# Substitutions in a nanobody against a glycoside hydrolase family 57 protein

Our target was a bacterial glycoside hydrolase family 57 N-terminal domain-containing protein.

Target sequence: MSAPLPAKAEEPASARLYGYTFFHLNLCFSSIEEEQRAQVIARCYWPMLALASEHGIPLGIEASGYTLEEIEKRDPAWIAQMRHLIGLGLVEFIGSGYAQLIGPLVPARVTQANLLHGAQVYQRLIGTQPTLALINEQAYSAGLIPLYREAGYRAVLMDWDN

Starting nanobody, numbered sequentially along the chain: EVKLVESGGGLVQPGGSLRLSCAASGSTYIPYVFGWYRQTPGKQRDLVADINKDGSTLYGDSVKGRFTISRDNTKNTVYLQMNSLKPEDTAVYYCYGAEPGKEAYWGQGTQVTVSS

The two are predicted to dock like this:
């Protein structure tokens, strides 16, 4: 368990500091074999939701649109539970587009289409467009920021040392 | 064997209303997630609405404000109230259910046609 926050989310007495923990979920662009995806959802992803639902530990979840569709196909109850926890304020969803792209290495129109398709999946599966994005596996470029803003994002998380 | 049985489809004029029902027959099983997808010829199935056992709901963008999903766990039934129907709502509506760790299971579908 990697979520060190106390059971009472966002209510530490008189404190103005928050611990923020998020999980990056990746079924497609990882070492997970396709036949193992259902087991990963059952044995890894369900316990992540249980941190929020049973222990009151707030957390972030990041997933590409593709990964969410792969979860939906195999375990749509997980999607519904995550959506419920987002509605309770116990989970914050972090977007990243439909598929992993090396943004600076593709034309801007490909990045734009990827972000828009991801947004359609997020709207369909969790009922909203996330406002926080993770920029995966990429050197950060100022040219990408307008594309994320056009897709509805207001902030990005970036890897410091990739 | 658990079957999902849809009812309530039909022909209606634009601006009209229909109420779809879907019951699990032959079981006391209560789905964790109950819901509706729809499909027009040549297109993928689109989520219309779903509702989990805790009452949390999700609606497709094109139906928000017009459709309302609800469930009655004592009857193992999900309902879709469809108001202000438009021609673009014409589709086959499929009931579905889901449990943790399992793929969705589906009814056979009921036709909704919105036409003057």
């Amino acid at each position: 368990m990697s979520a060190p926050l106390p059971a009472k989310a966002e209510e530490p007495a008189s404190a103005r500091l928050y611990g923020y923990t998020f999980f990056h979920l990746n079924l497609c662009f990882s070492s997970i074999e396709e036949e193992q995806r259902a087991q990963v959802i059952a044995r890894c992803y369900w316990p992540m939701l249980a941190l929020a639902s049973e222990h009151g530990i707030p957390l972030g979840i990041e997933a590409s649109g593709y990964t969410l569709e792969e979860i939906e196909k195999r375990d749509p109850a997980w999607i519904a539970q995550m959506r419920h926890l987002i509605g309770l304020g116990l989970v914050e969803f972090i977007g990243s587009g439909y598929a992993q792209l090396i943004g600076p290495l593709v034309p801007a129109r490909v990045t734009q289409a990827n972000l828009l398709h991801g947004a359609q999946v997020y709207q369909r599966l969790i009922g909203t467009q996330p406002t926080l994005a993770l920029i995966n596996e990429q050197a950060y470029s100022a040219g990408l920021i307008p594309l994320y803003r056009e897709a509805g994002y207001r902030a990005v998380l970036m890897d410091w040392d990739n | 064997e658990v079957k999902l049985v849809e009812s309530g489809g039909g022909l209606v004029q634009p601006g009209g209303s229909l109420r779809l029902s879907c019951a699990a027959s032959g079981s006391t099983y209560i789905p964790y997630v109950f819901g509706w997808y729809r499909q027009t010829p040549g297109k993928q199935r689109d989520l219309v609405a779903d509702i989990n056992k805790d009452g949390s709901t999700l609606y497709g963008d094109s139906v928000k404000g017009r459709f309302t999903i609800s469930r009655d766990n004592t009857k193992n039934t999900v309902y879709l109230q469809m108001n202000s129907l438009k021609p673009e709502d014409t589709a086959v509506y499929y009931c579905y259910g889901a449990e943790p760790g399992k793929e969705a299971y589906w009814g056979q579908g009921t036709q909704v046609t919105v036409s003057s």

Every structure and every effect on binding here came from a computer prediction, and none was measured.

## Aspartate 54 to valine, alanine 98 to valine

With aspartate 54 and alanine 98 both changed to valine, predicted binding was impaired. The binder's Asp54, in CDR2, had no stable contact, and its Ala98, in CDR3, only grazed target Pro76 and Ala77. The variant could not be placed reliably, leaving the cause unclear, so the starting design remained the current lead.

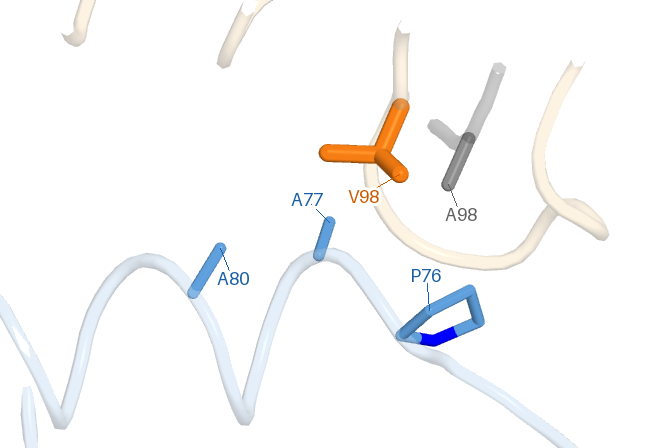
Alanine 98 to valine near target Pro76, Ala77 and Ala80, with the old side chain gray, the new one orange and the target's residues blue. Only one of the repeated predictions is pictured each time, with dashes for its possible hydrogen bonds; the text follows the consensus of the predictions, so the two can differ.

## Aspartate 50 to tyrosine, glycine 101 to aspartate

Changing aspartate 50 to tyrosine and glycine 101 to aspartate was predicted to be highly detrimental. The binder's Asp50 had formed a salt bridge with target Arg83, and its Gly101 backbone had hydrogen-bonded to target Asp75. No dependable pose emerged. Losing a charge pair could explain that, as could bringing two acids together.

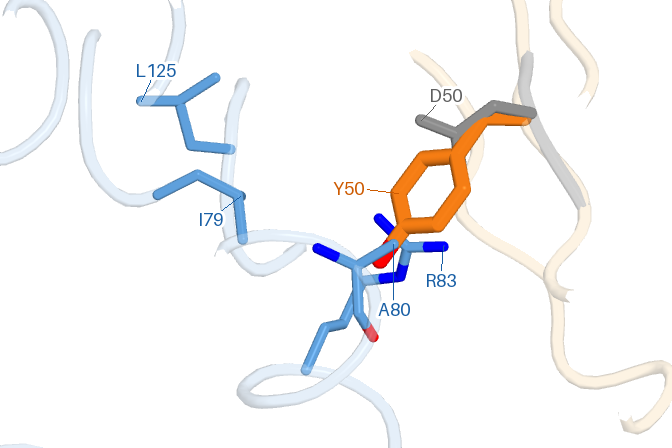
Aspartate 50 to tyrosine, overlaid on the earlier pose near target Ala80 and Arg83.

## Proline 100 to alanine

According to the structural model, proline 100 to alanine decreased binding. This CDR3 proline had rested against target Trp46, and without it the binder's placement became uncertain. A lone methyl group probably offered the indole ring too little surface.

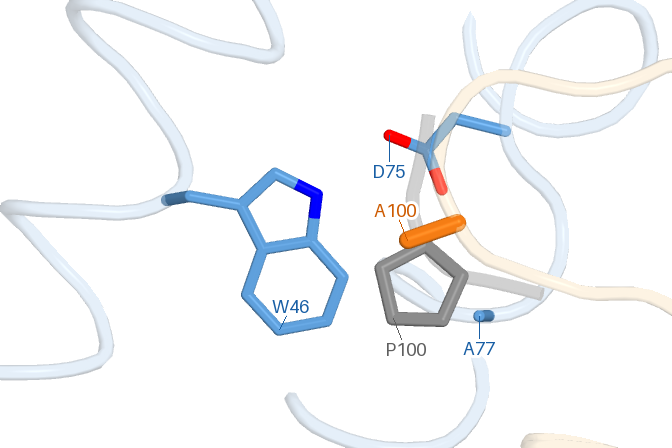
Proline 100 to alanine, overlaid on the earlier pose near target Trp46.

## Leucine 58 to histidine, proline 100 to arginine

For leucine 58 to histidine with proline 100 to arginine, we expected stronger binding, and this variant became the current lead. The binder's His58 kept leucine's packing against target Arg83, added packing against His84, and hydrogen-bonded to the target backbone at Arg83 and Ile126. Its Arg100 still lay against target Trp46.

Elsewhere, binder Tyr37 and Ser56 gained hydrogen bonds to the target's Arg124 backbone and His84, respectively, while binder Tyr32 lost its packing against target Gln81. Neither substitution could be credited alone.

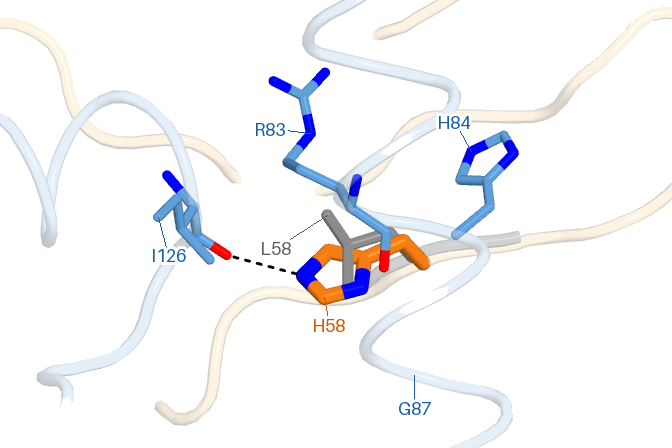
Leucine 58 to histidine near target Arg83, His84 and Ile126, with the old binder overlaid on the new pose.

## Tyrosine 96 to tryptophan, glutamate 103 to proline

Following tyrosine 96 to tryptophan and glutamate 103 to proline, the modelled complex showed impaired binding. The binder's Tyr96 had hydrogen-bonded to target Arg83, whereas tryptophan, which lacks the hydroxyl, settled against target Pro76 and Ala77. Binder position 103 lost its faint contacts. The pose shifted, and binder Tyr37 traded target Arg124 for Glu72, suggesting that the original hydrogen bond had helped orient the nanobody.

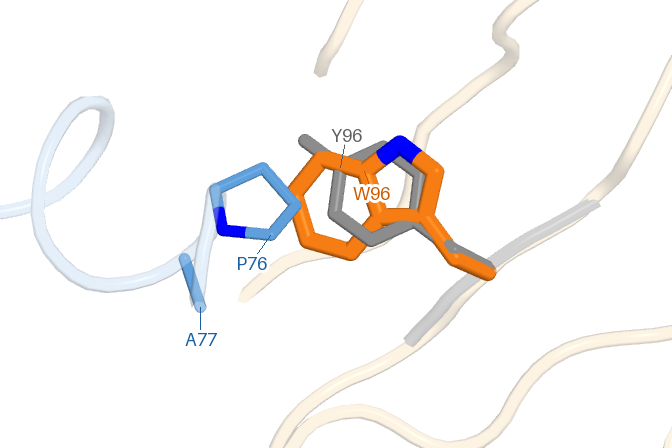
Tyrosine 96 to tryptophan near target Pro76 and Ala77, with the old binder overlaid on the new pose.

## Asparagine 52 to leucine

With asparagine 52 to leucine, predicted binding improved, and the substitution was carried forward. This CDR2 asparagine had hydrogen-bonded to target Gln81 and His84, while leucine packed against both and also reached Ala80. Nonpolar coverage apparently suited this stretch of helix better, even though binder His58 and Asp61 each lost a hydrogen bond.

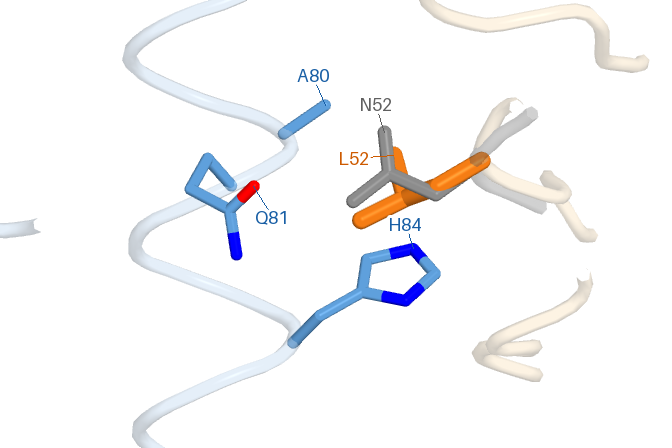
Asparagine 52 to leucine beside target Ala80, Gln81 and His84.

## Tyrosine 29 to arginine, serine 56 to glycine, histidine 58 to alanine, glutamate 103 to proline

This step combined tyrosine 29 to arginine, serine 56 to glycine, histidine 58 to alanine and glutamate 103 to proline, and was predicted to be beneficial. All four entered the current lead.

The binder's Gly56 gave up serine's hydrogen bonds to target His84, and its Ala58 packed only against target Arg83. However, the backbone of binder Thr57 now bonded to target His84, perhaps because smaller neighbors let it approach. Binder position 29 still made no stable contact, and 103 stayed peripheral. No single contribution was isolated.

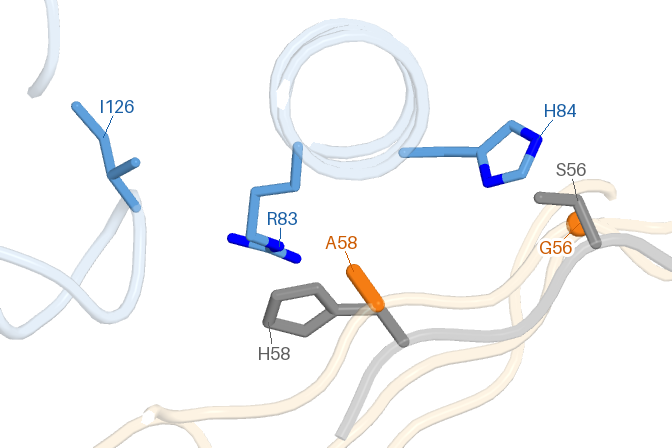
Histidine 58 to alanine and serine 56 to glycine near target Arg83 and His84.

## Leucine 52 to glycine, proline 103 to tyrosine

For leucine 52 to glycine with proline 103 to tyrosine, we expected much weaker binding than the current lead's. Glycine only brushed target His84, and binder Tyr32 and Thr57 lost their hydrogen bonds to the target. The new tyrosine packed against target Lys73. Uncovering the helix plausibly did the damage, although the two substitutions were not separated.

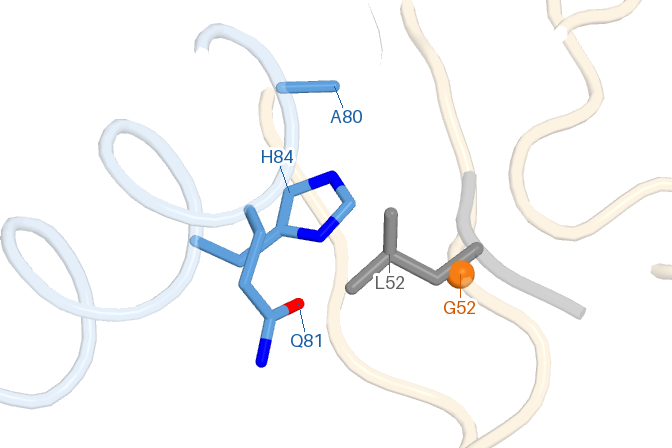
Leucine 52 to glycine beside target Ala80, Gln81 and His84.

## Tyrosine 32 to leucine, valine 33 to serine, aspartate 50 to asparagine, tyrosine 96 to isoleucine

Following tyrosine 32 to leucine, valine 33 to serine, aspartate 50 to asparagine and tyrosine 96 to isoleucine, the complex showed severely impaired predicted binding, with no trustworthy pose. Between them, the binder's Tyr32 and Val33 had covered target Trp46, Ala77 and Ala80, while its Asp50 and Tyr96 had held target Arg83. Packing and polar anchoring probably suffered together.

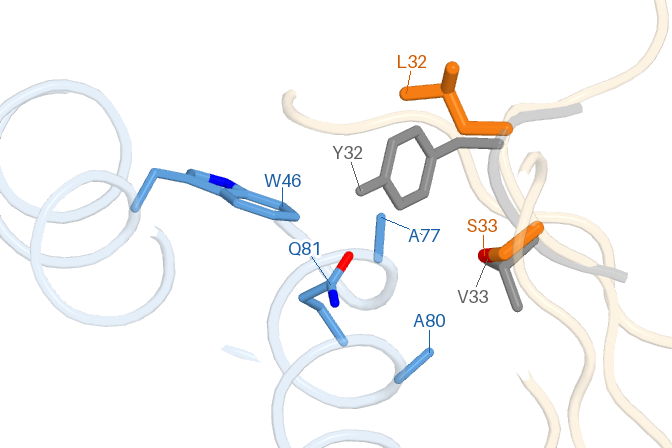
Valine 33 to serine and tyrosine 32 to leucine, overlaid on the earlier pose near target Trp46, Ala77, Ala80 and Gln81.

## Tyrosine 32 to aspartate, aspartate 50 to glycine

Under tyrosine 32 to aspartate and aspartate 50 to glycine, computed binding was impaired. The CDR1 tyrosine had packed against target Trp46 and Ala77 and hydrogen-bonded to Gln81, but the short, charged aspartate made no lasting contact. Glycine forfeited the salt bridge to target Arg83. Either loss could have mattered.

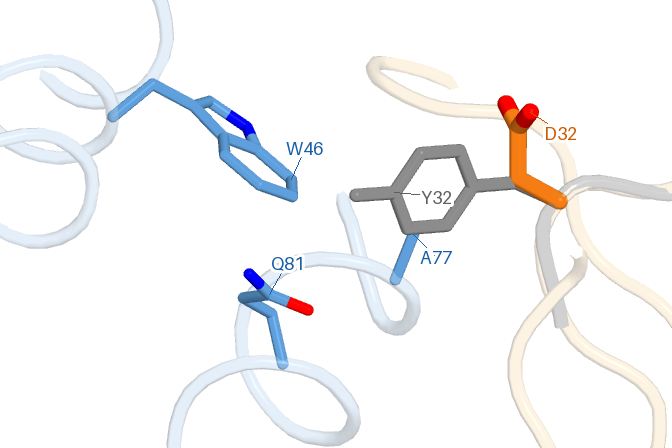
Tyrosine 32 to aspartate near target Trp46, Ala77 and Gln81.

## Tyrosine 32 to threonine, arginine 100 to tyrosine

Changing tyrosine 32 to threonine and arginine 100 to tyrosine was predicted to be very detrimental relative to the current lead. The binder's Tyr100 still met target Trp46, but its Thr32 only skimmed target Ala77. Threonine presumably lacked the aromatic ring's reach, though the other substitution may have shared the blame.

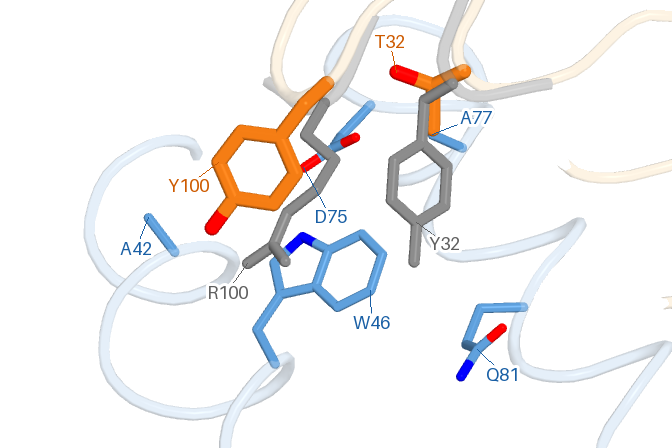
Arginine 100 to tyrosine and tyrosine 32 to threonine near target Trp46, Asp75, Ala77 and Gln81.

## Arginine 100 to tryptophan

According to the model, arginine 100 to tryptophan decreased binding. Both side chains packed against target Trp46, so the contacts did not explain the difference. A bulky, rigid ring may have fitted less well than a flexible chain.

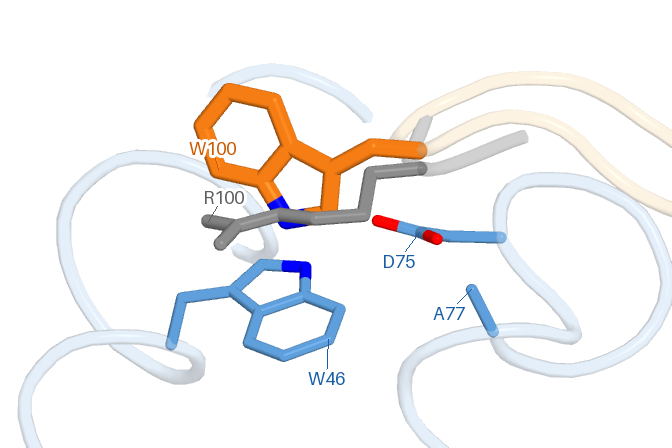
Arginine 100 to tryptophan near target Trp46, Asp75 and Ala77.

## Threonine 57 to isoleucine

For threonine 57 to isoleucine, we expected binding roughly on par with the current lead's. Both residues hydrogen-bonded to target His84 through the backbone, which probably explained why the side chain mattered little. Threonine stayed.

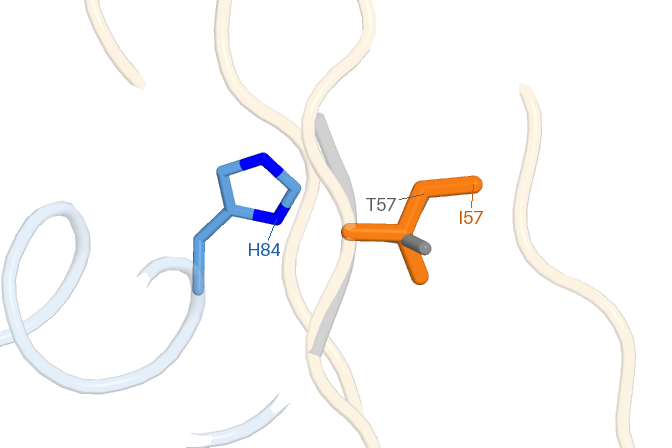
Threonine 57 to isoleucine beside target His84.

## Alanine 58 to glycine, arginine 100 to isoleucine

Following alanine 58 to glycine and arginine 100 to isoleucine, modelled binding was essentially unchanged, and neither was kept. Glycine made only glancing contact with target Arg83, while isoleucine maintained the packing against target Trp46. This suggested that an aliphatic surface could serve there without a positive charge.

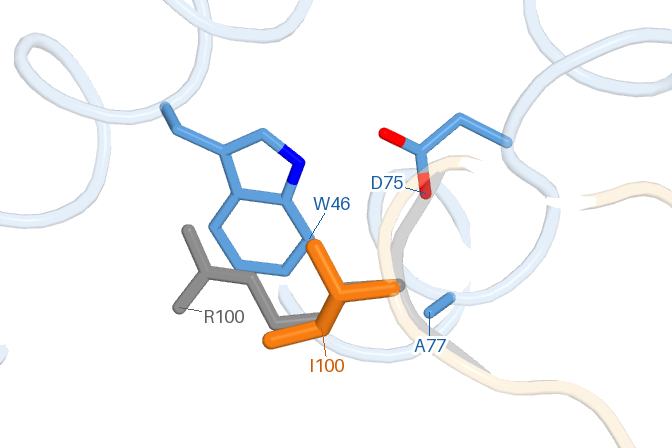
Arginine 100 to isoleucine near target Trp46, Asp75 and Ala77.

## Proline 103 to glutamine

With proline 103 to glutamine, predicted binding was preserved. Both residues sat at the fringe of target Lys73, Arg74 and Pro76, apparently with little to gain or lose, and proline stayed.

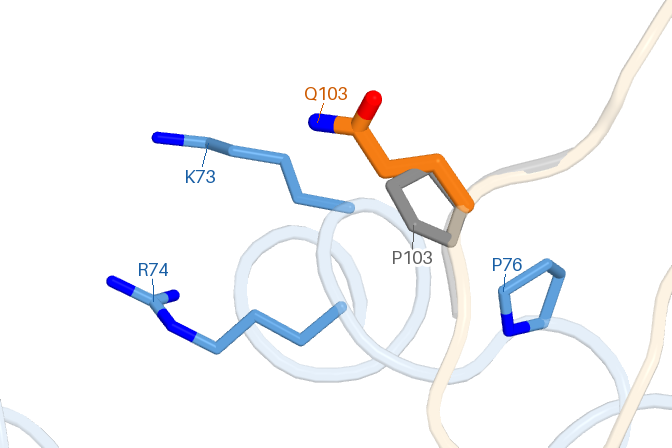
Proline 103 to glutamine near target Lys73, Arg74 and Pro76.

## What the predictions favored

The best design came from step seven and was predicted to bind far better than the start. It carried Arg29, Leu52, Gly56, Ala58, Arg100 and Pro103.

Final sequence: EVKLVESGGGLVQPGGSLRLSCAASGSTRIPYVFGWYRQTPGKQRDLVADILKDGGTAYGDSVKGRFTISRDNTKNTVYLQMNSLKPEDTAVYYCYGAERGKPAYWGQGTQVTVSS

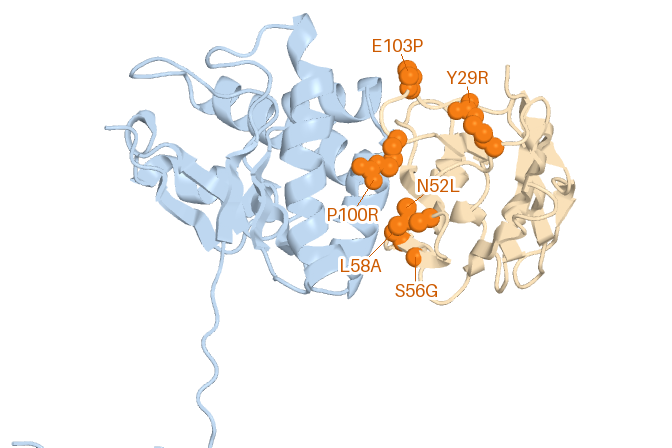
The final complex, with the target pale blue, the binder pale orange and side chains differing from the start as orange spheres.

So what did this target want? The predictions favored covering its helical surface with the binder's aromatic Tyr32 and nonpolar Val33 and Leu52. They favored holding target Arg83 with an acid at binder position 50, supported by hydrogen bonds from binder Tyr37 and Tyr96. Against target Trp46, binder position 100 accommodated arginine or isoleucine, while alanine and tryptophan each fared worse than the residue they replaced.

Small residues at binder positions 56 and 58 accompanied a backbone bond to target His84, and positions 57 and 103 tolerated some variation. The changes to avoid, judging from combined substitutions, were shrinking binder residues 32 or 52, removing the acid at 50 and replacing the tyrosine at 96.